# Mutating a nanobody against a Mycolicibacterium response regulator

The target, from a Mycolicibacterium response regulator receiver and ANTAR domain protein: MHAPLHPDLLSRRSIDVAVGILMALRRCSEDQAFAEIAAAAHRMGLPLGEVTRALIAVADAHSGHTSHRDEALRIWGELFSEHPRR

The starting nanobody (VHH): QVQLQESGGGLVQAGGSLRLSCAASGRTSGIIAVGWYRQAPGKEREFVATITSDGDTYYADSVKGRFTISRDNAKNTVYLQMNSLKPEDTAVYYCAAIGRDDPDDPGFDPDDNNYWGQGTQVTVSS

Predicted starting complex, target first:
């Protein structure tokens, strides 16, 4: 794994991507998506960066292993089914 | 940026109640979630409860039905009402807040994105 020289820029990008994923799938506001991610961070005991990377890994059909993917699947897995909720 | 101060801890007999308070100050308009964690000696810190800016609440299974988290936005304070306390609830309780990503807030760090209080001791005697 190669990490860029500016890791907090990558973590902010992960937050933006995760917020966008939830906005699209839940049809909710940016604030609502952020609040859902923040609640998940508290429940998992993890920083926002790790939670959002786990959500992105669930959304990316070709992603490799990432920490906490199984927990993110339990929280958000239904959003990525072939029969999405509307 | 955001400072959190817990209060309300103390010594109580099993079956009793306490209310913890977490008062927030500083750049509080960006707070998205406020939660409680606890850490008993020799144990890892564990999640207790959280409340979001939308008013949604979440609880650890071990406290559901006994603890209630709530918020008073006018006072920038989050409360944890703890009822039916058990000796296993004995711990230092920490308030933690997650702030929104704000480019004008240099304290925001997505890889360490909780603001923490200093903790308040809760001791439940049998």
């Amino acid at each position: 794994m190669h990490a860029p020289l500016h890791p907090d820029l990558l973590s902010r990008r992960s937050i933006d991507v995760a917020v966008g994923i939830l906005m699209a799938l839940r049809r909710c506001s940016e604030d609502q998506a952020f609040a859902e991610i923040a609640a998940a961070a508290h429940r998992m005991g993890l920083p926002l960066g790790e939670v959002t990377r786990a959500l992105i890994a669930v959304a990316d059909a070709h992603s490799g292993h990432t920490s906490h993917r199984d927990e993110a699947l339990r929280i958000w897995g239904e959003l990525f089914s072939e029969h999405p909720r509307r | 940026q955001v400072q959190l101060q817990e209060s309300g801890g103390g010594l109580v007999q099993a079956g009793g109640s306490l209310r913890l308070s977490c008062a927030a100050s500083g750049r509080t308009s960006g707070i998205i979630a406020v939660g409680w964690y606890r850490q008993a000696p020799g144990k890892e810190r564990e999640f207790v409860a959280t409340i979001t800016s939308d008013g949604d609440t979440y609880y650890a299974d071990s406290v559901k039905g006994r603890f209630t988290i709530s918020r008073d936005n006018a006072k920038n304070t989050v409360y944890l009402q703890m009822n039916s306390l058990k000796p296993e609830d004995t711990a230092v309780y920490y308030c933690a807040a997650i702030g929104r990503d704000d480019p004008d807030d240099p304290g925001f760090d997505p890889d360490d994105n909780n603001y923490w209080g200093q903790g308040t001791q809760v001791t439940v005697s049998s």

The site is mostly helical. Target F34, A35, A38 and A39 form a nonpolar patch between the acidic E30 and D31 and the polar H42 and R43. The binder's CDR1, CDR2 and framework lie along this stretch, while CDR3 also reaches target S11, R12, I15 and L48.

Numbering is sequential along each chain rather than by an antibody scheme, and residues belong to the binder unless assigned to the target. All structures and outcomes are computed, and none has been confirmed by experiment.

## 1. I98L

For the I98L candidate, the predicted strength of binding shrinks sharply. In the starting design, I98 of CDR3 rests against target A38, H42 and L48; with leucine, no reliable binding arrangement emerges. The side chains are equal in size but branch at different carbons, which suggests that shape matters here.

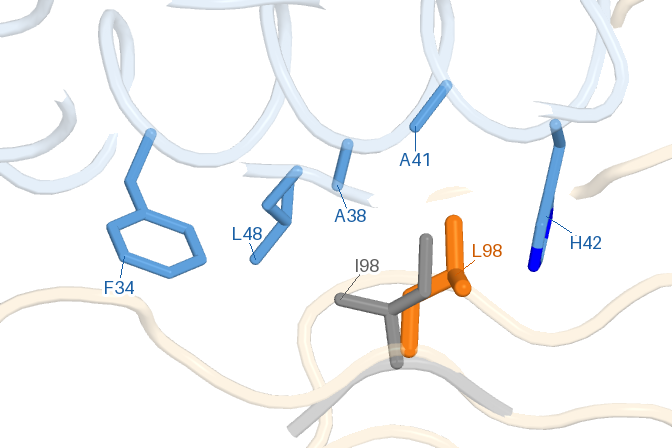
I98L beside target A38, H42 and L48, with the old side chain gray, the new one orange and target residues blue. Only one of the repeated predictions is pictured each time, with dashes for its possible hydrogen bonds; only those that persist from model to model count as bonds in the text.

## 2. D54Y

The computed binding call for D54Y is a large gain. In CDR2, D54 only grazes target Q32 and A35, whereas tyrosine lies against both and reaches target D31. The ring probably helps by covering more surface while removing a negative charge near an acidic patch. This candidate becomes the best design so far, and Y54 is carried forward.

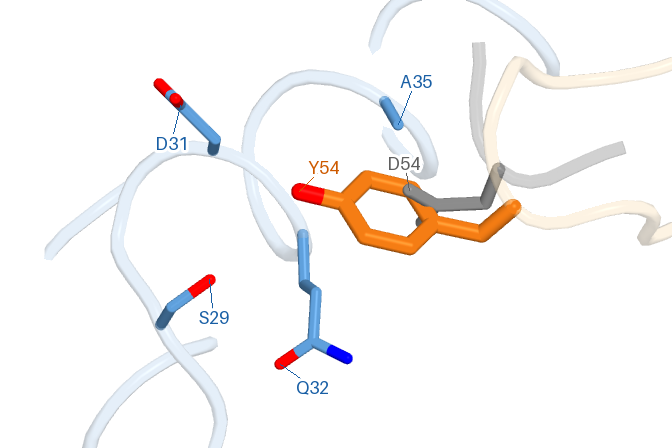
D54Y beside target D31, Q32 and A35.

## 3. V34E and Y54N

V34E with Y54N, compared with the best design so far, is predicted to reduce affinity greatly. The binder can no longer be placed with confidence. Asparagine gives up the ring that covers target D31, Q32 and A35, while glutamate puts a charge at a probably inward-facing CDR1 position that hardly meets target H42. Either could be responsible.

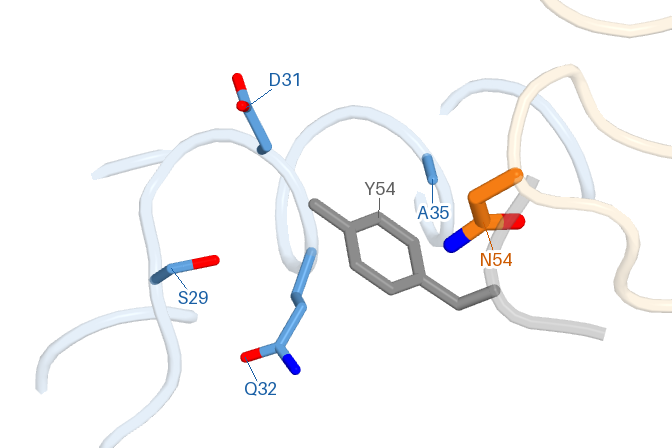
Y54N beside target D31, Q32 and A35.

## 4. P103V

In the prediction, the P103V candidate performs on par with the best design so far. P103 in CDR3 merely brushes target R12, and valine settles against target I15 and F34. However, P110 loses its own contact with target I15, so the changes may cancel. The candidate is set aside.

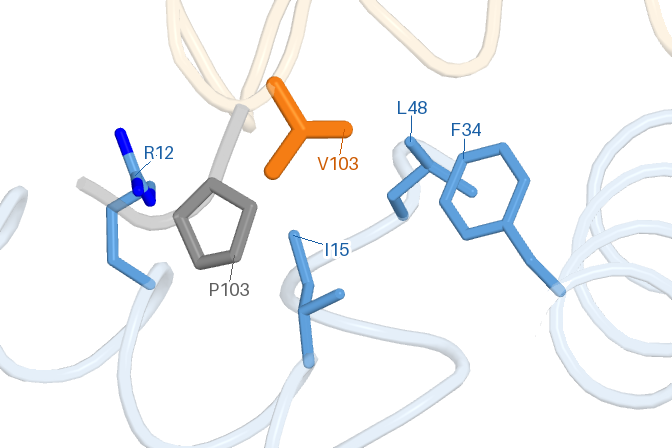
P103V beside target R12, I15 and F34.

## 5. T52D

For the T52D candidate, modelled binding strength falls steeply. T52 in CDR2 sits against target A35, and the mutant yields no dependable complex. A likely reason is that alanine's methyl group offers nothing to compensate a carboxylate for losing its surrounding water.

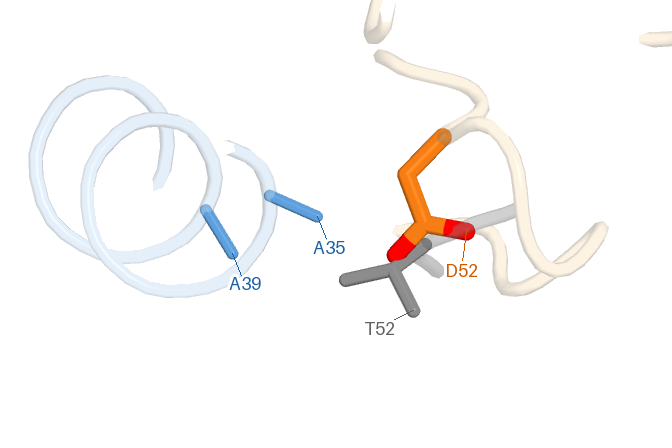
T52D beside target A35 and A39.

## 6. R100A and D111L

The predicted result of R100A with D111L, both in CDR3, is a large loss of binding. R100 forms salt bridges with target E30 and D31 and leans on target F34, while D111 only skims target S11, P47 and G49. The mutant's position on the target is uncertain. Losing the salt bridges is a plausible cause, but the mutations are not tested separately.

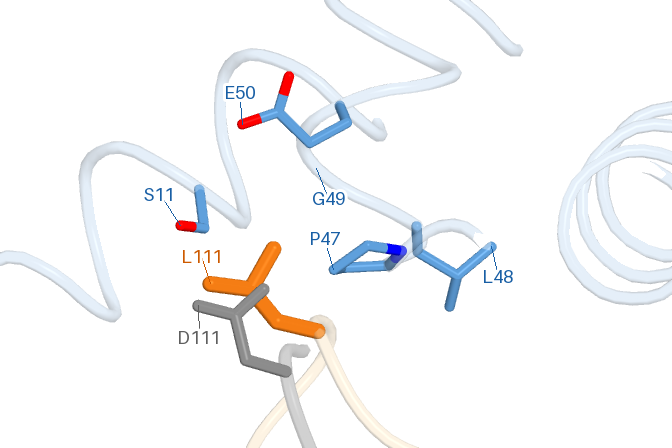
D111L beside target S11, P47 and G49.

## 7. P110R

P110R, compared with the best design so far, is predicted to reduce affinity. This CDR3 proline nestles against target D8, S11 and I15, and its backbone hydrogen-bonds to that of target L48. Arginine makes no lasting contact, and N113 also loses touch with target L48. Proline's rigid ring may hold the loop in a shape that fits.

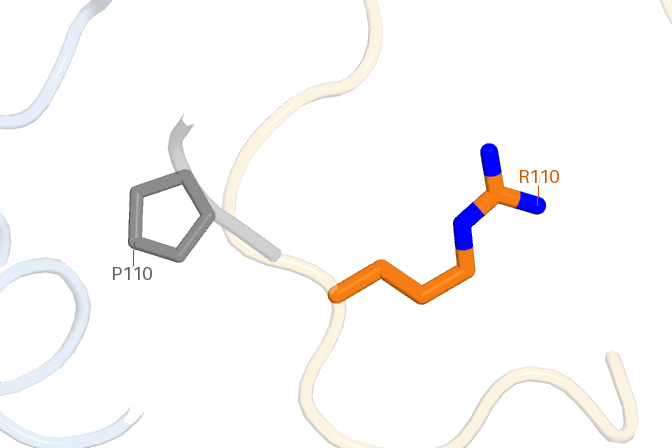
P110R, with no target residue near enough to be drawn.

## 8. I98V

The I98V candidate is expected to bind less well than the best design so far. Valine retains the contacts with target A38 and H42 and adds target L48, so the contacts here do not explain the decline. Valine keeps isoleucine's β-branch but is one carbon smaller, and leucine, without that branch, suffers a larger setback. Both branching and volume may therefore count.

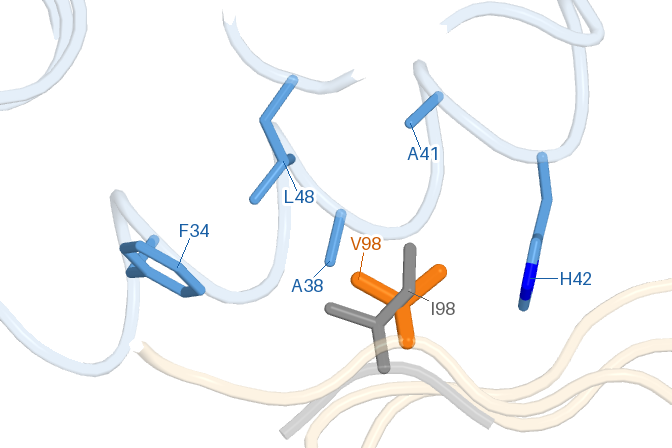
I98V beside target A38, H42 and L48.

## 9. T50R and R100K

With T50R and R100K together, predicted binding weakens drastically, and no convincing complex forms. T50 in CDR2 fits against target A39 and hydrogen-bonds to target H42, where arginine may be too bulky. Lysine keeps the charge of R100 but lacks its broad guanidinium group for pairing with target E30 and D31. Each mutation's share is unknown.

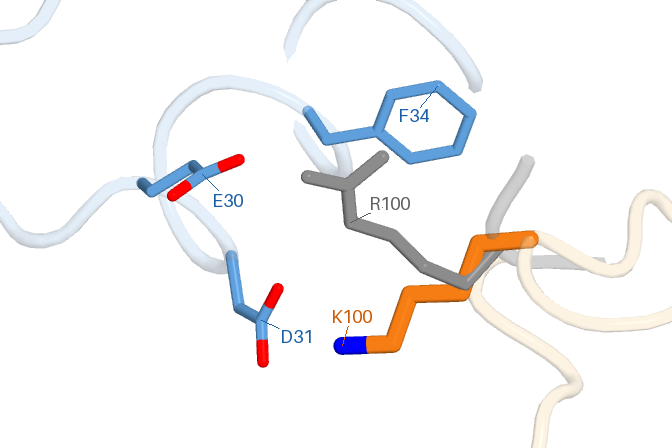
R100K beside target E30, D31 and F34.

## 10. A33Q

The computed call for A33Q is a large loss of binding. A33 in CDR1 meets target A38, one small side chain against another, and the glutamine mutant cannot be positioned reliably. A longer, polar side chain probably finds too little room against the helix.

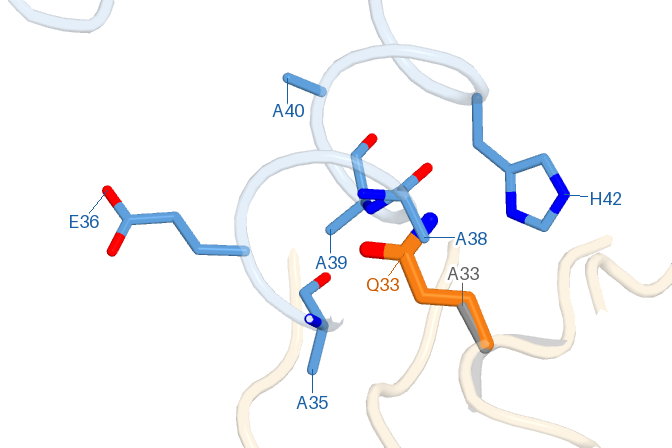
A33Q beside target A35, A38, A39 and H42.

## 11. A97T and D111F

A97T with D111F, both in CDR3, is predicted to reduce affinity far below that of the best design so far. Position 97 remains in marginal contact with target H42. F111 presses against target S11, P47 and L48, but P110 loses target D8 and S11 and its backbone hydrogen bond to target L48. The ring may displace its neighbour, although an effect of A97T cannot be excluded.

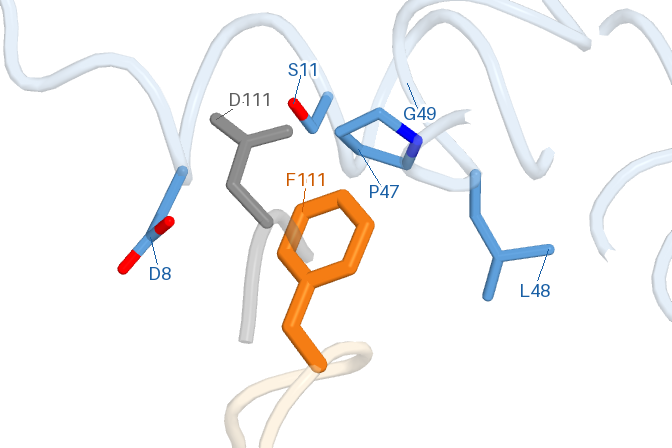
D111F beside target S11, P47 and L48.

## 12. Y54S and P110Y

The candidate carrying Y54S and P110Y performs far worse in the prediction than the best design so far, and its binding geometry is unresolved. Serine is probably too small to cover target D31, Q32 and A35, while tyrosine replaces the compact proline beside target S11 and I15. Earlier single mutations show that both positions are sensitive, so either may contribute.

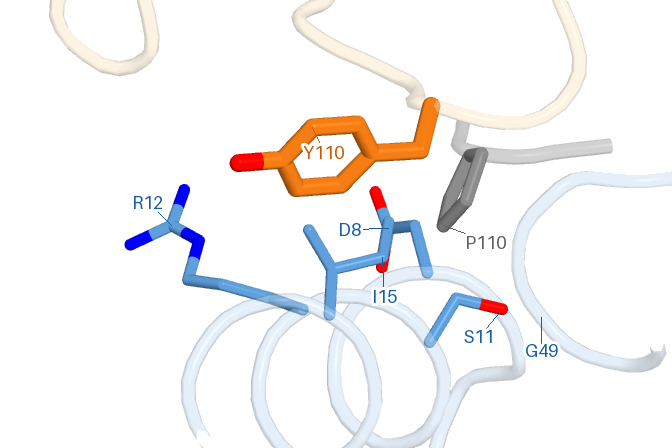
P110Y beside target D8, S11 and I15.

## 13. Y58M and D105Y

For Y58M with D105Y, the expected strength of binding drops markedly. Methionine in CDR2 touches target A39 and R43 just as Y58 does, and position 105 in CDR3 has no consistent target contact before or after. The contacts leave this loss unexplained.

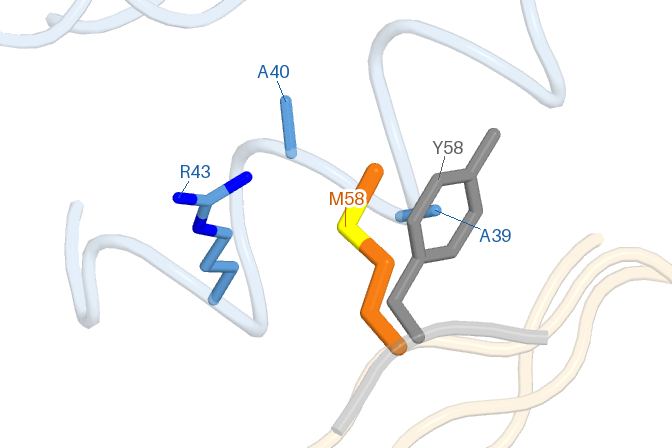
Y58M beside target A39 and R43.

## 14. G99N and P103V

The modelled binding call for G99N with P103V, both in CDR3, is a gain. V103 lies against target F34, whereas N99 gives up glycine's faint contact with that residue. Elsewhere, I98 gains target L48 and N113 gains target P47, while P110 loses target D8 and I15.

Because P103V alone changes little, G99N appears to contribute, at least alongside valine, perhaps by restricting the loop's flexibility. This candidate becomes the best design so far, and both mutations are carried forward with Y54.

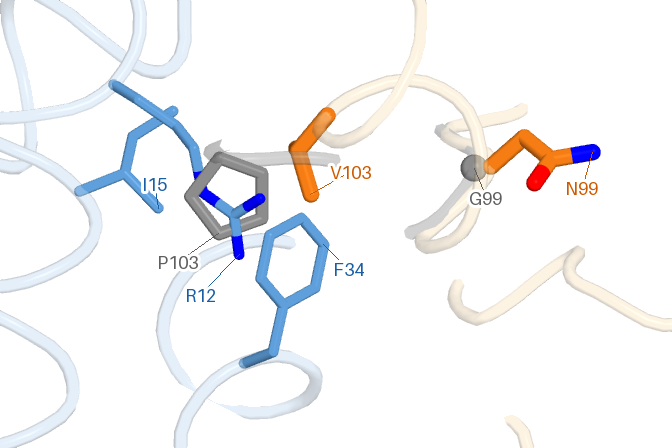
P103V and G99N with target R12, I15 and F34.

## 15. A33L and V103E

A33L with V103E, compared with the best design so far, is predicted to reduce affinity severely. Leucine keeps the contact with target A38 and adds target H42, but may crowd the helix. E103 leaves target F34 and, despite a backbone hydrogen bond with target R12, brings its charge close to the likewise negative target D16. Crowding, repulsion or both could explain the loss.

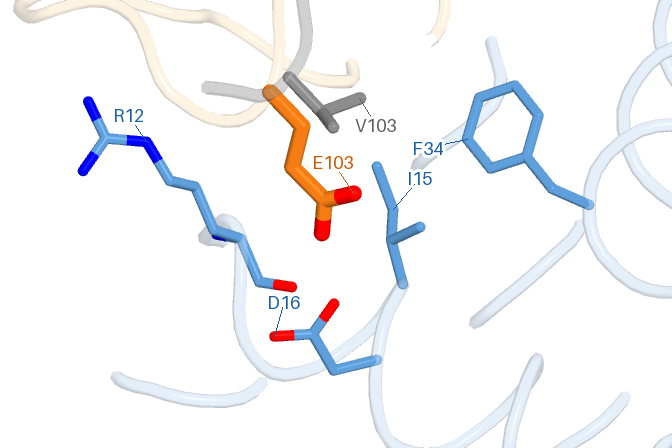
V103E beside target R12, D16 and F34.

## 16. Y58H and A96D

The candidate with Y58H and A96D is predicted to bind about as well as the best design so far. Histidine keeps target R43 but loses target A39. In CDR3, D96 hydrogen-bonds to target H42, which alanine scarcely reaches, while N114 loses its bond to that residue. This looks like an exchange of partners with no net benefit, and neither mutation is kept.

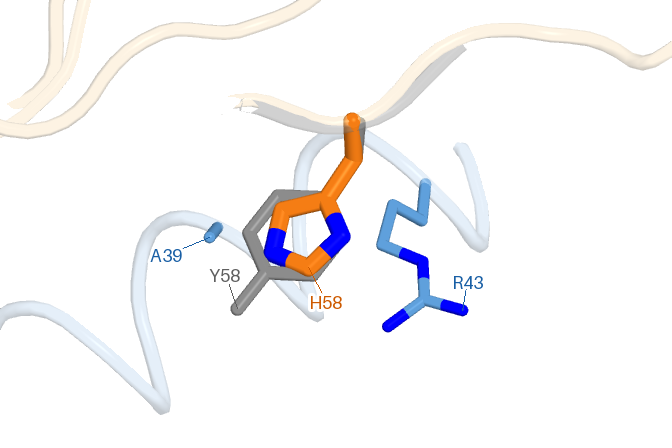
Y58H beside target A39 and R43.

## The final design and what the target favors

Candidate 14 is the best overall, carrying D54Y, G99N and P103V. It is predicted to bind far better than the starting design, with moderate confidence in the modelled interface.

Its sequence: QVQLQESGGGLVQAGGSLRLSCAASGRTSGIIAVGWYRQAPGKEREFVATITSYGDTYYADSVKGRFTISRDNAKNTVYLQMNSLKPEDTAVYYCAAINRDDVDDPGFDPDDNNYWGQGTQVTVSS

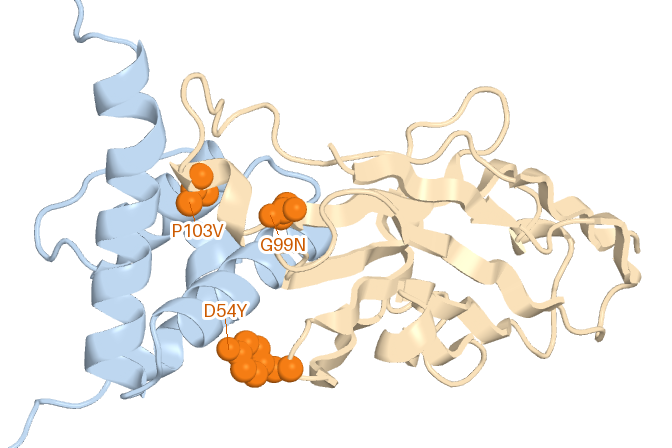
The final complex, with the target pale blue, the binder pale orange and the side chains from D54Y, G99N and P103V as orange spheres.

Against target A35, A38 and A39, the predictions favor small, uncharged side chains: A33, T50 and T52. Isoleucine is preferred to leucine or valine at position 98. Target H42 is surrounded by F47, I98 and the hydrogen-bonding Y37, T50 and N114, while a ring at position 58 appears to suit target R43. At the acidic end, tyrosine at position 54 gives the clearest predicted gain, and R100 pairs with target E30 and D31.

Further along CDR3, the predictions favor N99 combined with a nonpolar V103 against target F34, and proline at position 110, whose backbone bonds to target L48 and G49. In the final model, F108 covers target I15, and D104 and D111 form salt bridges with target R12 and R53, respectively.

The predictions argue against a long side chain at position 33, aspartate at 52 or 54, and replacing P110. With less certainty, because the evidence comes from paired mutations, they also disfavor replacing T50 or R100, an acid at position 103, and a large hydrophobic residue at 111.